# Refining a Minibinder Against ClpS, Step by Step

The target was ClpS, the bacterial adapter protein that delivers certain substrates to the ClpAP protease. The binder was a minibinder of 68 residues.

Target sequence: MAQKHEHDTSVITESAPKQKLKKPPLYKVLLHNDNYTTREFVVAVLKEVFHKSETDAVQIMLHVHYNGVGVAGVYTYDVAETKIQTVEAAAQENDMPLRLSMEPEEG

Starting design: ERERRRALRKARRKYRAALRRLRRFRRTAGDLGPTAATTIRDSIRIQLFMYRSIIEALLNGEPPGPKF

Structure prediction before any mutation:
């Protein structure tokens, strides 16, 4: 079943549509609720790493509390990955089990 | 009561340690790449905010660190 899909017997004209426009994909960074991380730590993370105002940080923290998951911000892949690594390292330093993940925004 | 006062002293020590870490970081940050500098600065500022909040809770007679 390892067949090639292309044959050189066709007319030279390339009529296939162009591939989708490639823009850098953006990723949601997600916070996940747990029963051990403190509210002060979550708010601090949202303010300092994700640059939320204190009011917005508290609202996001409460959203995560009630819904199990919430969006901390939307970034390019490398920025999202770096922010997750920063937060998880800070969580380990402070004995917090806080977990983050990332998923494409176009979901 | 004694545990609350002990916790307050500890939180104040941690806050001051984070301030010293920030001052030291500002002197040496020019030698770091921008990603590394941002990561370290964010870590320090998280601790500053967290311990300030813990101190305020303890001073108000509130339990610090409610779980989220």
């Amino acid at each position: 079943m390892a067949q090639k899909h292309e044959h050189d017997t066709s007319v030279i004209t390339e009529s296939a549509p162009k591939q989708k426009l490639k823009k850098p994909p953006l990723y949601k960074v997600l916070l996940h609720n747990d029963n051990y991380t403190t509210r002060e730590f979550v708010v601090a993370v949202l303010k300092e790493v994700f640059h939320k105002s204190e009011t917005d940080a508290v609202q996001i923290m409460l959203h995560v509390h009630y819904n199990g998951v919430g969006v901390a911000g939307v970034y390019t892949y490398d920025v999202a990955e770096t922010k997750i690594q920063t937060v998880e390292a800070a969580a380990q330093e402070n004995d917090m089990p806080l977990r983050l993940s990332m998923e494409p925004e176009e979901g | 009561e004694r545990e609350r006062r002990r916790a307050l002293r500890k939180a104040r020590r941690k806050y001051r340690a984070a301030l010293r870490r920030l001052r030291r970081f500002r002197r040496t940050a020019g030698d770091l790449g921008p990603t590394a500098a941002t990561t370290i600065r964010d870590s320090i500022r998280i601790q500053l905010f967290m311990y300030r909040s813990i101190i305020e809770a303890l001073l108000n007679g509130e339990p610090p660190g409610p779980k989220f």

The starting design met ClpS mainly through its second helix and its C-terminal tail. On the helix, the binder's I46 sat in a largely greasy patch formed by the target's F41, A44, V45 and V49, alongside E48. Nearby, the binder's D42, R45, F49 and M50 lay along the same target helix, and S43 and Q47 reached the target's E93 and N94. The tail ran past the target's R39 and ended with F68 among N33, T37, V42, M61, V64 and L98.

Each step below changed one or two binder residues in the template, the best design so far. The structures and the outcomes are both a prediction model's reading of the interface; nothing here was measured in a laboratory.

## 1. D42F

D42, on helix 2, packed against the target's V49. This substitution replaced a small acidic side chain with a large aromatic one.

Binding-wise, the D42F variant was predicted to be impaired, so the template stayed as it was. F42 touched more of the target, reaching E48, V49 and T86, while the binder's S53 lost its contact with E40. A likely reason is that a bulky aromatic ring gains little beside charged E48 and polar T86.

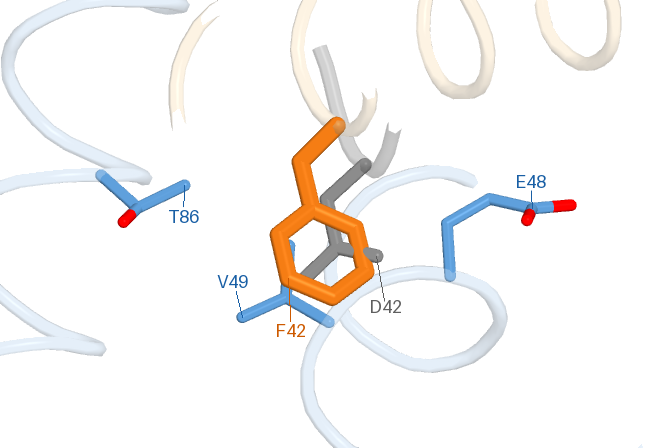
D42F, with the old side chain in gray, the new one in orange and the target's E48, V49 and T86 in blue. Each close-up shows one of several predicted models, with close polar atoms joined by dashes; the description keeps to bonds found in a majority of the models.

## 2. S43T

S43, one residue along, hydrogen-bonded to the target's E93. Threonine kept the hydroxyl and added a methyl group.

The S43T variant's predicted binding paralleled that of the template, which was kept. T43 lost the bond to E93 but packed on A90, and the neighboring D42 lost its contact with V49. Perhaps the new nonpolar contact made up for the lost polar one.

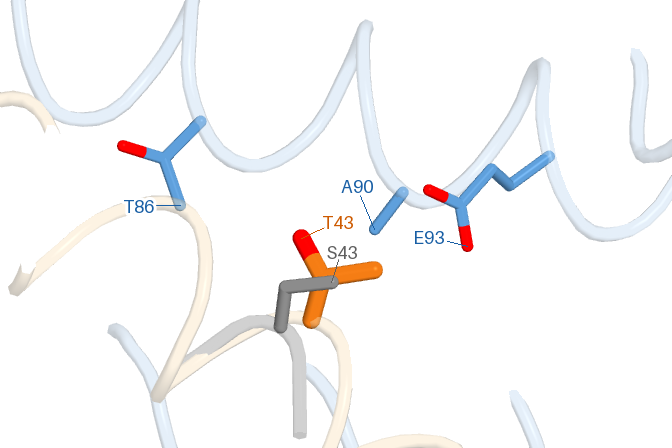
S43T, shown with the target's T86, A90 and E93.

## 3. M50I + P64Q

M50, on helix 2, packed on the target's F41 and N94. P64, in the tail, only grazed E40. Here a flexible side chain became a branched one, and a proline became a polar glutamine.

Grafting M50I + P64Q onto the template was predicted to loosen its grip on the target severely, and the pair was dropped. The model could not place either new residue with confidence, so there are no contacts to explain the fall, and nothing shows which substitution caused it.

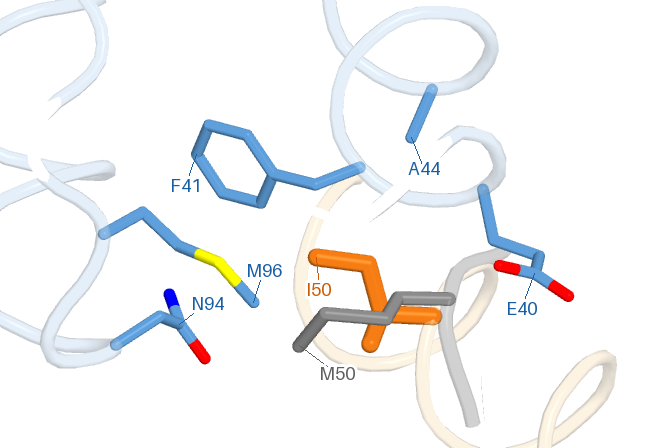
M50I, shown with the target's E40, F41, A44, N94 and M96.

## 4. D42N + F49K

D42 still packed on V49. F49, also on helix 2, lay across the target's V43, A44, K47 and E54. This step removed the charge at 42 and swapped an aromatic ring for a positively charged chain at 49.

Binding-wise, the D42N + F49K variant was predicted to be impaired, and the template was unchanged. N42 moved its packing to T86. K49 formed a salt bridge with E48 and still packed on A44 and K47, but contacts made by the binder's T39, I46 and G65 disappeared. K49 also placed a positive charge near the target's own K47, which may have hurt, though the pair cannot separate the two effects.

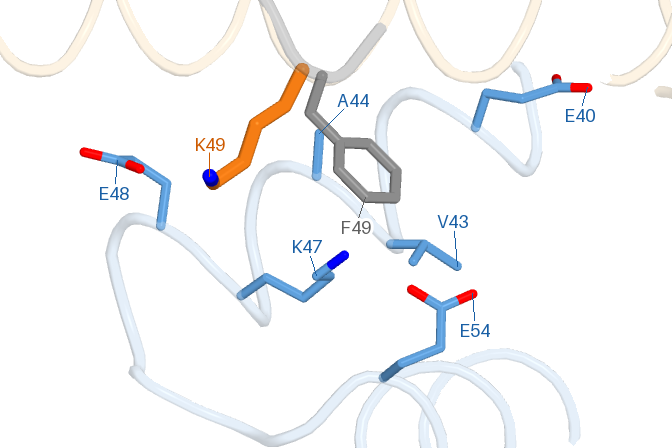
F49K, shown with the target's E40, V43, A44, K47, E48 and E54.

## 5. G65H

G65, in the tail, used its backbone to hydrogen-bond to the target's E40. Histidine added a sizeable side chain where there had been none.

The G65H variant was predicted to underperform the template, which was retained. H65 packed on T38, but the backbone bond to E40 was gone. The added bulk probably kept the tail from holding its earlier position.

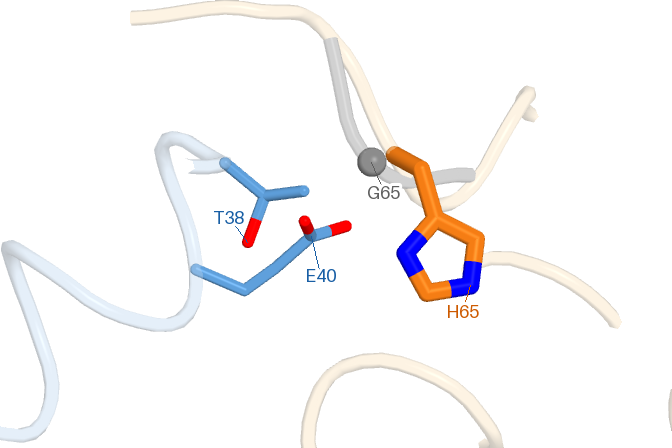
G65H, shown with the target's T38 and E40.

## 6. M50W + P64K

M50 packed on F41 and N94, and P64 sat at the edge of E40. This time position 50 received a large aromatic side chain and position 64 a positive charge.

Grafting M50W + P64K onto the template was predicted to loosen its grip on the target, so neither substitution was carried forward. W50 packed on E40, F41 and M96 and hydrogen-bonded to N94, while K64 found no steady partner. Elsewhere, the binder's K14 and D42 gained salt bridges to E93 and K83, but I46 lost F41 and F49 lost V43. On balance, the contacts do not explain the result.

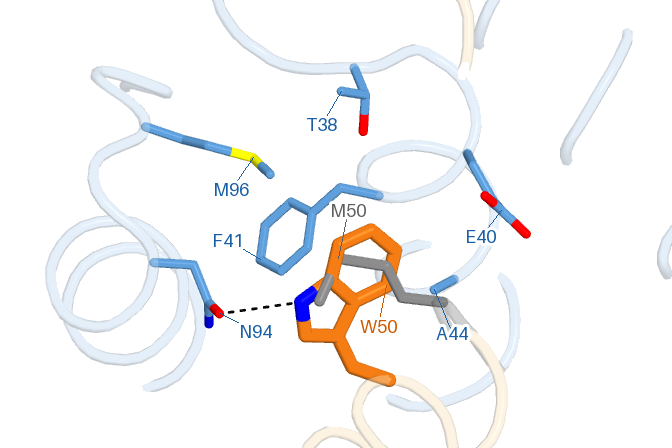
M50W, shown with the target's T38, E40, F41, A44, N94 and M96.

## 7. F49T

F49 was still in the template, packed on V43, A44, K47 and E54. Threonine is much smaller and carries a hydroxyl.

Binding-wise, the F49T variant was predicted to be greatly improved, and it became the new template. T49 packed on A44, K47 and E48 and hydrogen-bonded to E48. A small, polar, uncharged side chain probably suits this spot, bordered by charged K47 and E48, better than a large greasy ring.

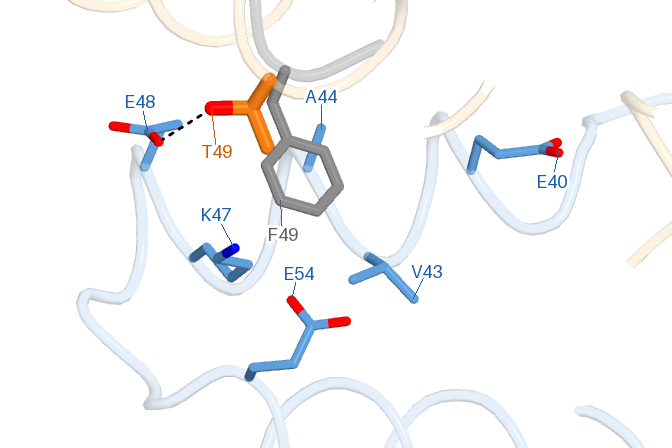
F49T, shown with the target's E40, V43, A44, K47, E48 and E54.

## 8. R45I

R45, on helix 2, packed on the target's E48 and formed a salt bridge with it. Isoleucine kept some bulk but lost the charge.

The R45I variant was predicted to underperform the template, so R45 stayed. I45 still packed on E48 without the salt bridge, while D42 lost V49 and I46 lost A44 and E48. A bulky greasy side chain facing an acidic residue is a plausible cause.

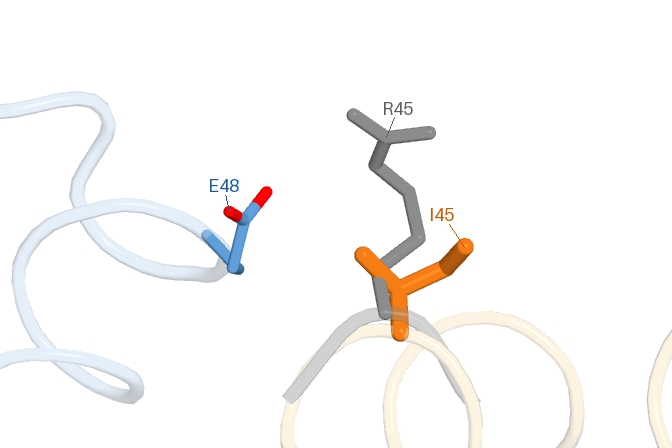
R45I, shown with the target's E48.

## 9. M50A

In the current template, M50 packed on the target's E40 and F41. Alanine cut the side chain back to a single methyl group.

Grafting M50A onto the template was predicted to leave its grip on the target unchanged, and the template stayed. A50 kept F41 only. The binder's Y51 gained packing and a hydrogen bond to N94, while E62 came close to the like-charged E40 and contacts from I46 and T49 thinned. The gains and losses may simply have balanced.

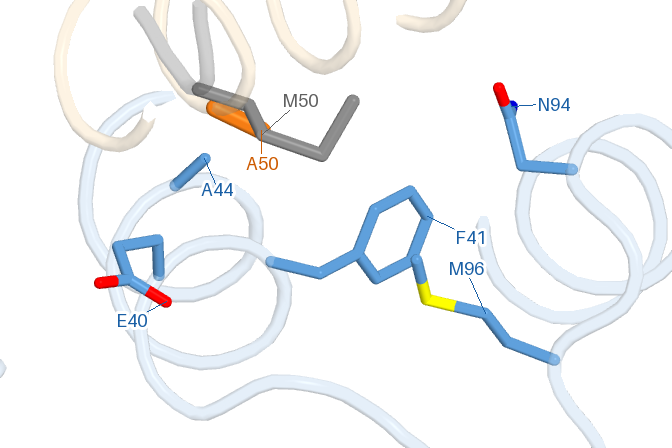
M50A, shown with the target's E40, F41, A44, N94 and M96.

## 10. F68I

F68, the last residue, packed on the target's N33, T37, V42, M61, V64 and L98, and its backbone hydrogen-bonded to T37 and H65. Isoleucine is also greasy, but smaller and not aromatic.

Binding-wise, the F68I variant was predicted to be unchanged, so F68 was kept. I68 lost V64 and L98, picked up R39, and held both backbone bonds. A hydrophobic side chain here may be enough, aromatic or not.

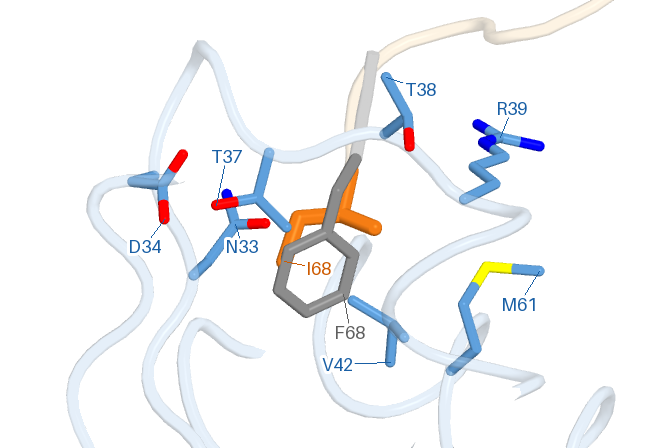
F68I, shown with the target's N33, D34, T37, T38, R39, V42 and M61.

## 11. R45H

R45 again offered its packing and salt bridge to E48. Histidine is shorter and less reliably charged.

The R45H variant's predicted binding paralleled that of the template, which stayed in place. H45 packed on E48 without the salt bridge, and I46 lost A44. The salt bridge therefore seemed to contribute little in the model's view.

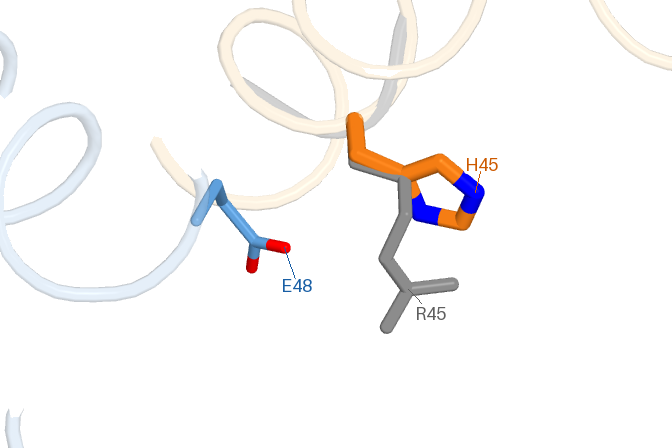
R45H, shown with the target's E48.

## 12. T39P + Y51R

T39, near the start of helix 2, packed on the target's T86, and Y51 only brushed N94. The pair brought in a rigid proline and a charged arginine.

Grafting T39P + Y51R onto the template was predicted to leave its grip on the target unchanged, and neither was adopted. P39 still packed on T86, and R51 touched N94 as lightly as the tyrosine had. Direct contacts at both sites barely changed, which fits the flat outcome.

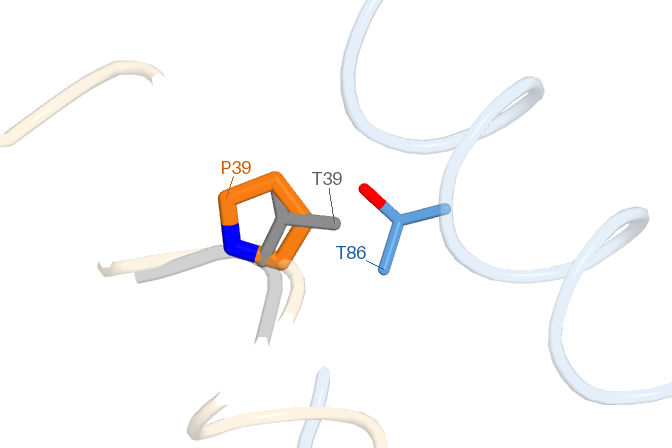
T39P, shown with the target's T86.

## 13. R45K + K67L

R45 paired with E48. K67, in the tail, packed on the target's N35 and Y36, and its backbone hydrogen-bonded to R39. One substitution kept the positive charge; the other exchanged a charged chain for a greasy one.

Binding-wise, the R45K + K67L variant was predicted to be impaired, and the template was left alone. K45 packed on E48 but made no salt bridge. L67 kept Y36 and lost both N35 and the backbone bond to R39. The weakened tail may have contributed, but the pair does not isolate it.

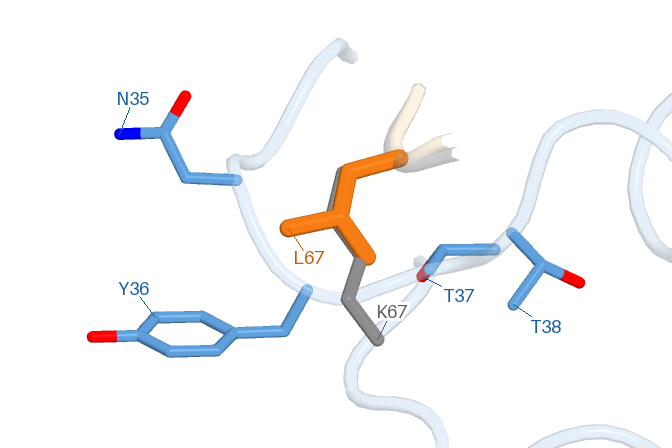
K67L, shown with the target's N35, Y36, T37 and T38.

## 14. F68Y

F68 still filled its mostly greasy pocket. Tyrosine kept the ring and added a hydroxyl.

The F68Y variant's predicted binding paralleled that of the template, which was kept. Y68 preserved the earlier packing and backbone bonds, added R39, and used its side chain to hydrogen-bond to the backbone of H32 and N33. The cost of burying a polar group near V42, M61, V64 and L98 may have cancelled that gain.

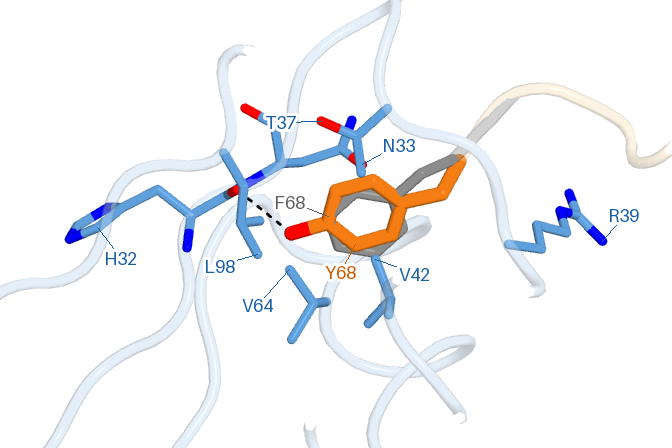
F68Y, shown with the target's H32, N33, T37, R39, V42, V64 and L98.

## 15. R45A

R45 packed on E48 and bridged to it. Alanine removed both the charge and most of the side chain.

Grafting R45A onto the template was predicted to leave its grip on the target unchanged, so the arginine remained. A45 still touched E48, and I46 lost A44. Being small, alanine probably placed little greasy surface against the glutamate.

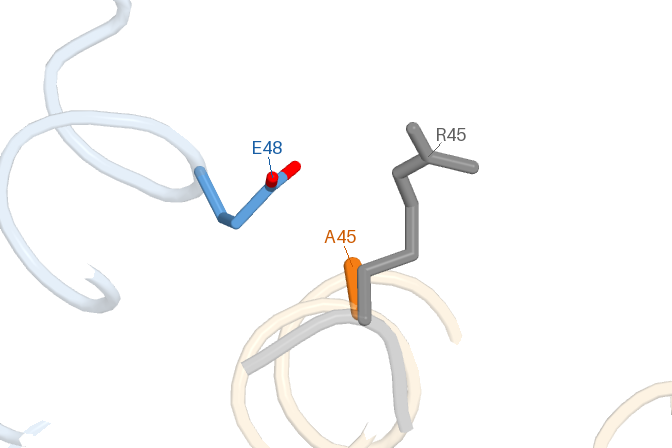
R45A, shown with the target's E48.

## 16. T39A + P66I

T39 packed on T86. P66, in the tail, packed on the target's R39 and shared a backbone hydrogen bond with it. The pair trimmed the first side chain and replaced the proline with a greasy, branched residue.

Binding-wise, the T39A + P66I variant was predicted to be improved, and it became the template. A39 scarcely met T86, while I66 kept both the packing and the backbone bond to R39. F68 also gained packing on R39, but the same gain in step 12 had brought no predicted benefit. The contacts do not account for the improvement, and the pair shares the credit.

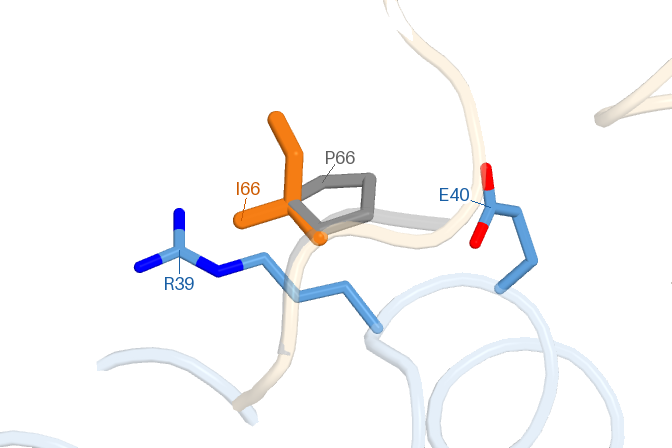
P66I, shown with the target's R39 and E40.

## The final design

The best design overall was the one from step 16, carrying F49T, T39A and P66I. It was predicted to bind far better than the starting design, with a confidently modelled interface.

Final design: ERERRRALRKARRKYRAALRRLRRFRRTAGDLGPTAATAIRDSIRIQLTMYRSIIEALLNGEPPGIKF

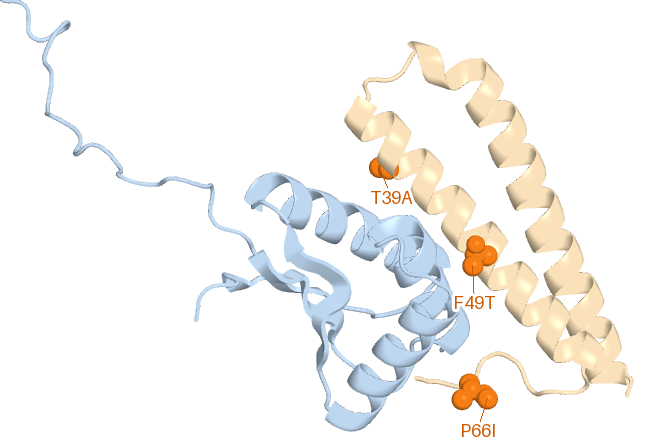
The whole final complex, with the target in pale blue, the binder in pale orange and the side chains that differ from the start as orange spheres.

## What ClpS wants from a binder

The predictions favor a binder helix laid along the target's E40 to V49, with a tail running past R39. At the helix's center, I46 sat among F41, A44, V45 and V49 throughout; it was never substituted, so its greasy side chain is a sensible choice rather than a tested one.

The clearest lesson came from position 49, where the predictions favor small, polar threonine over phenylalanine beside K47 and E48. Lysine there was tried only alongside D42N, so its own effect remains open. At position 42, aspartate was preferred to phenylalanine. Position 45 accepted arginine, histidine or alanine, but not isoleucine, so a salt bridge to E48 looks optional. Serine and threonine served equally at 43, as did methionine and alanine at 50.

In the tail, the predictions favor glycine at 65, where histidine cost a backbone bond to E40. Position 68 wants a largely hydrophobic side chain, and phenylalanine, isoleucine and tyrosine were predicted to do equally well. Alanine at 39 and isoleucine at 66 helped as a pair, with their separate shares unknown.

What to avoid, on these predictions, is greasy bulk facing the target's charged residues and any change that disturbs the tail's backbone bonds. New contacts alone are a poor guide: D42F gained several and was still predicted to bind less well.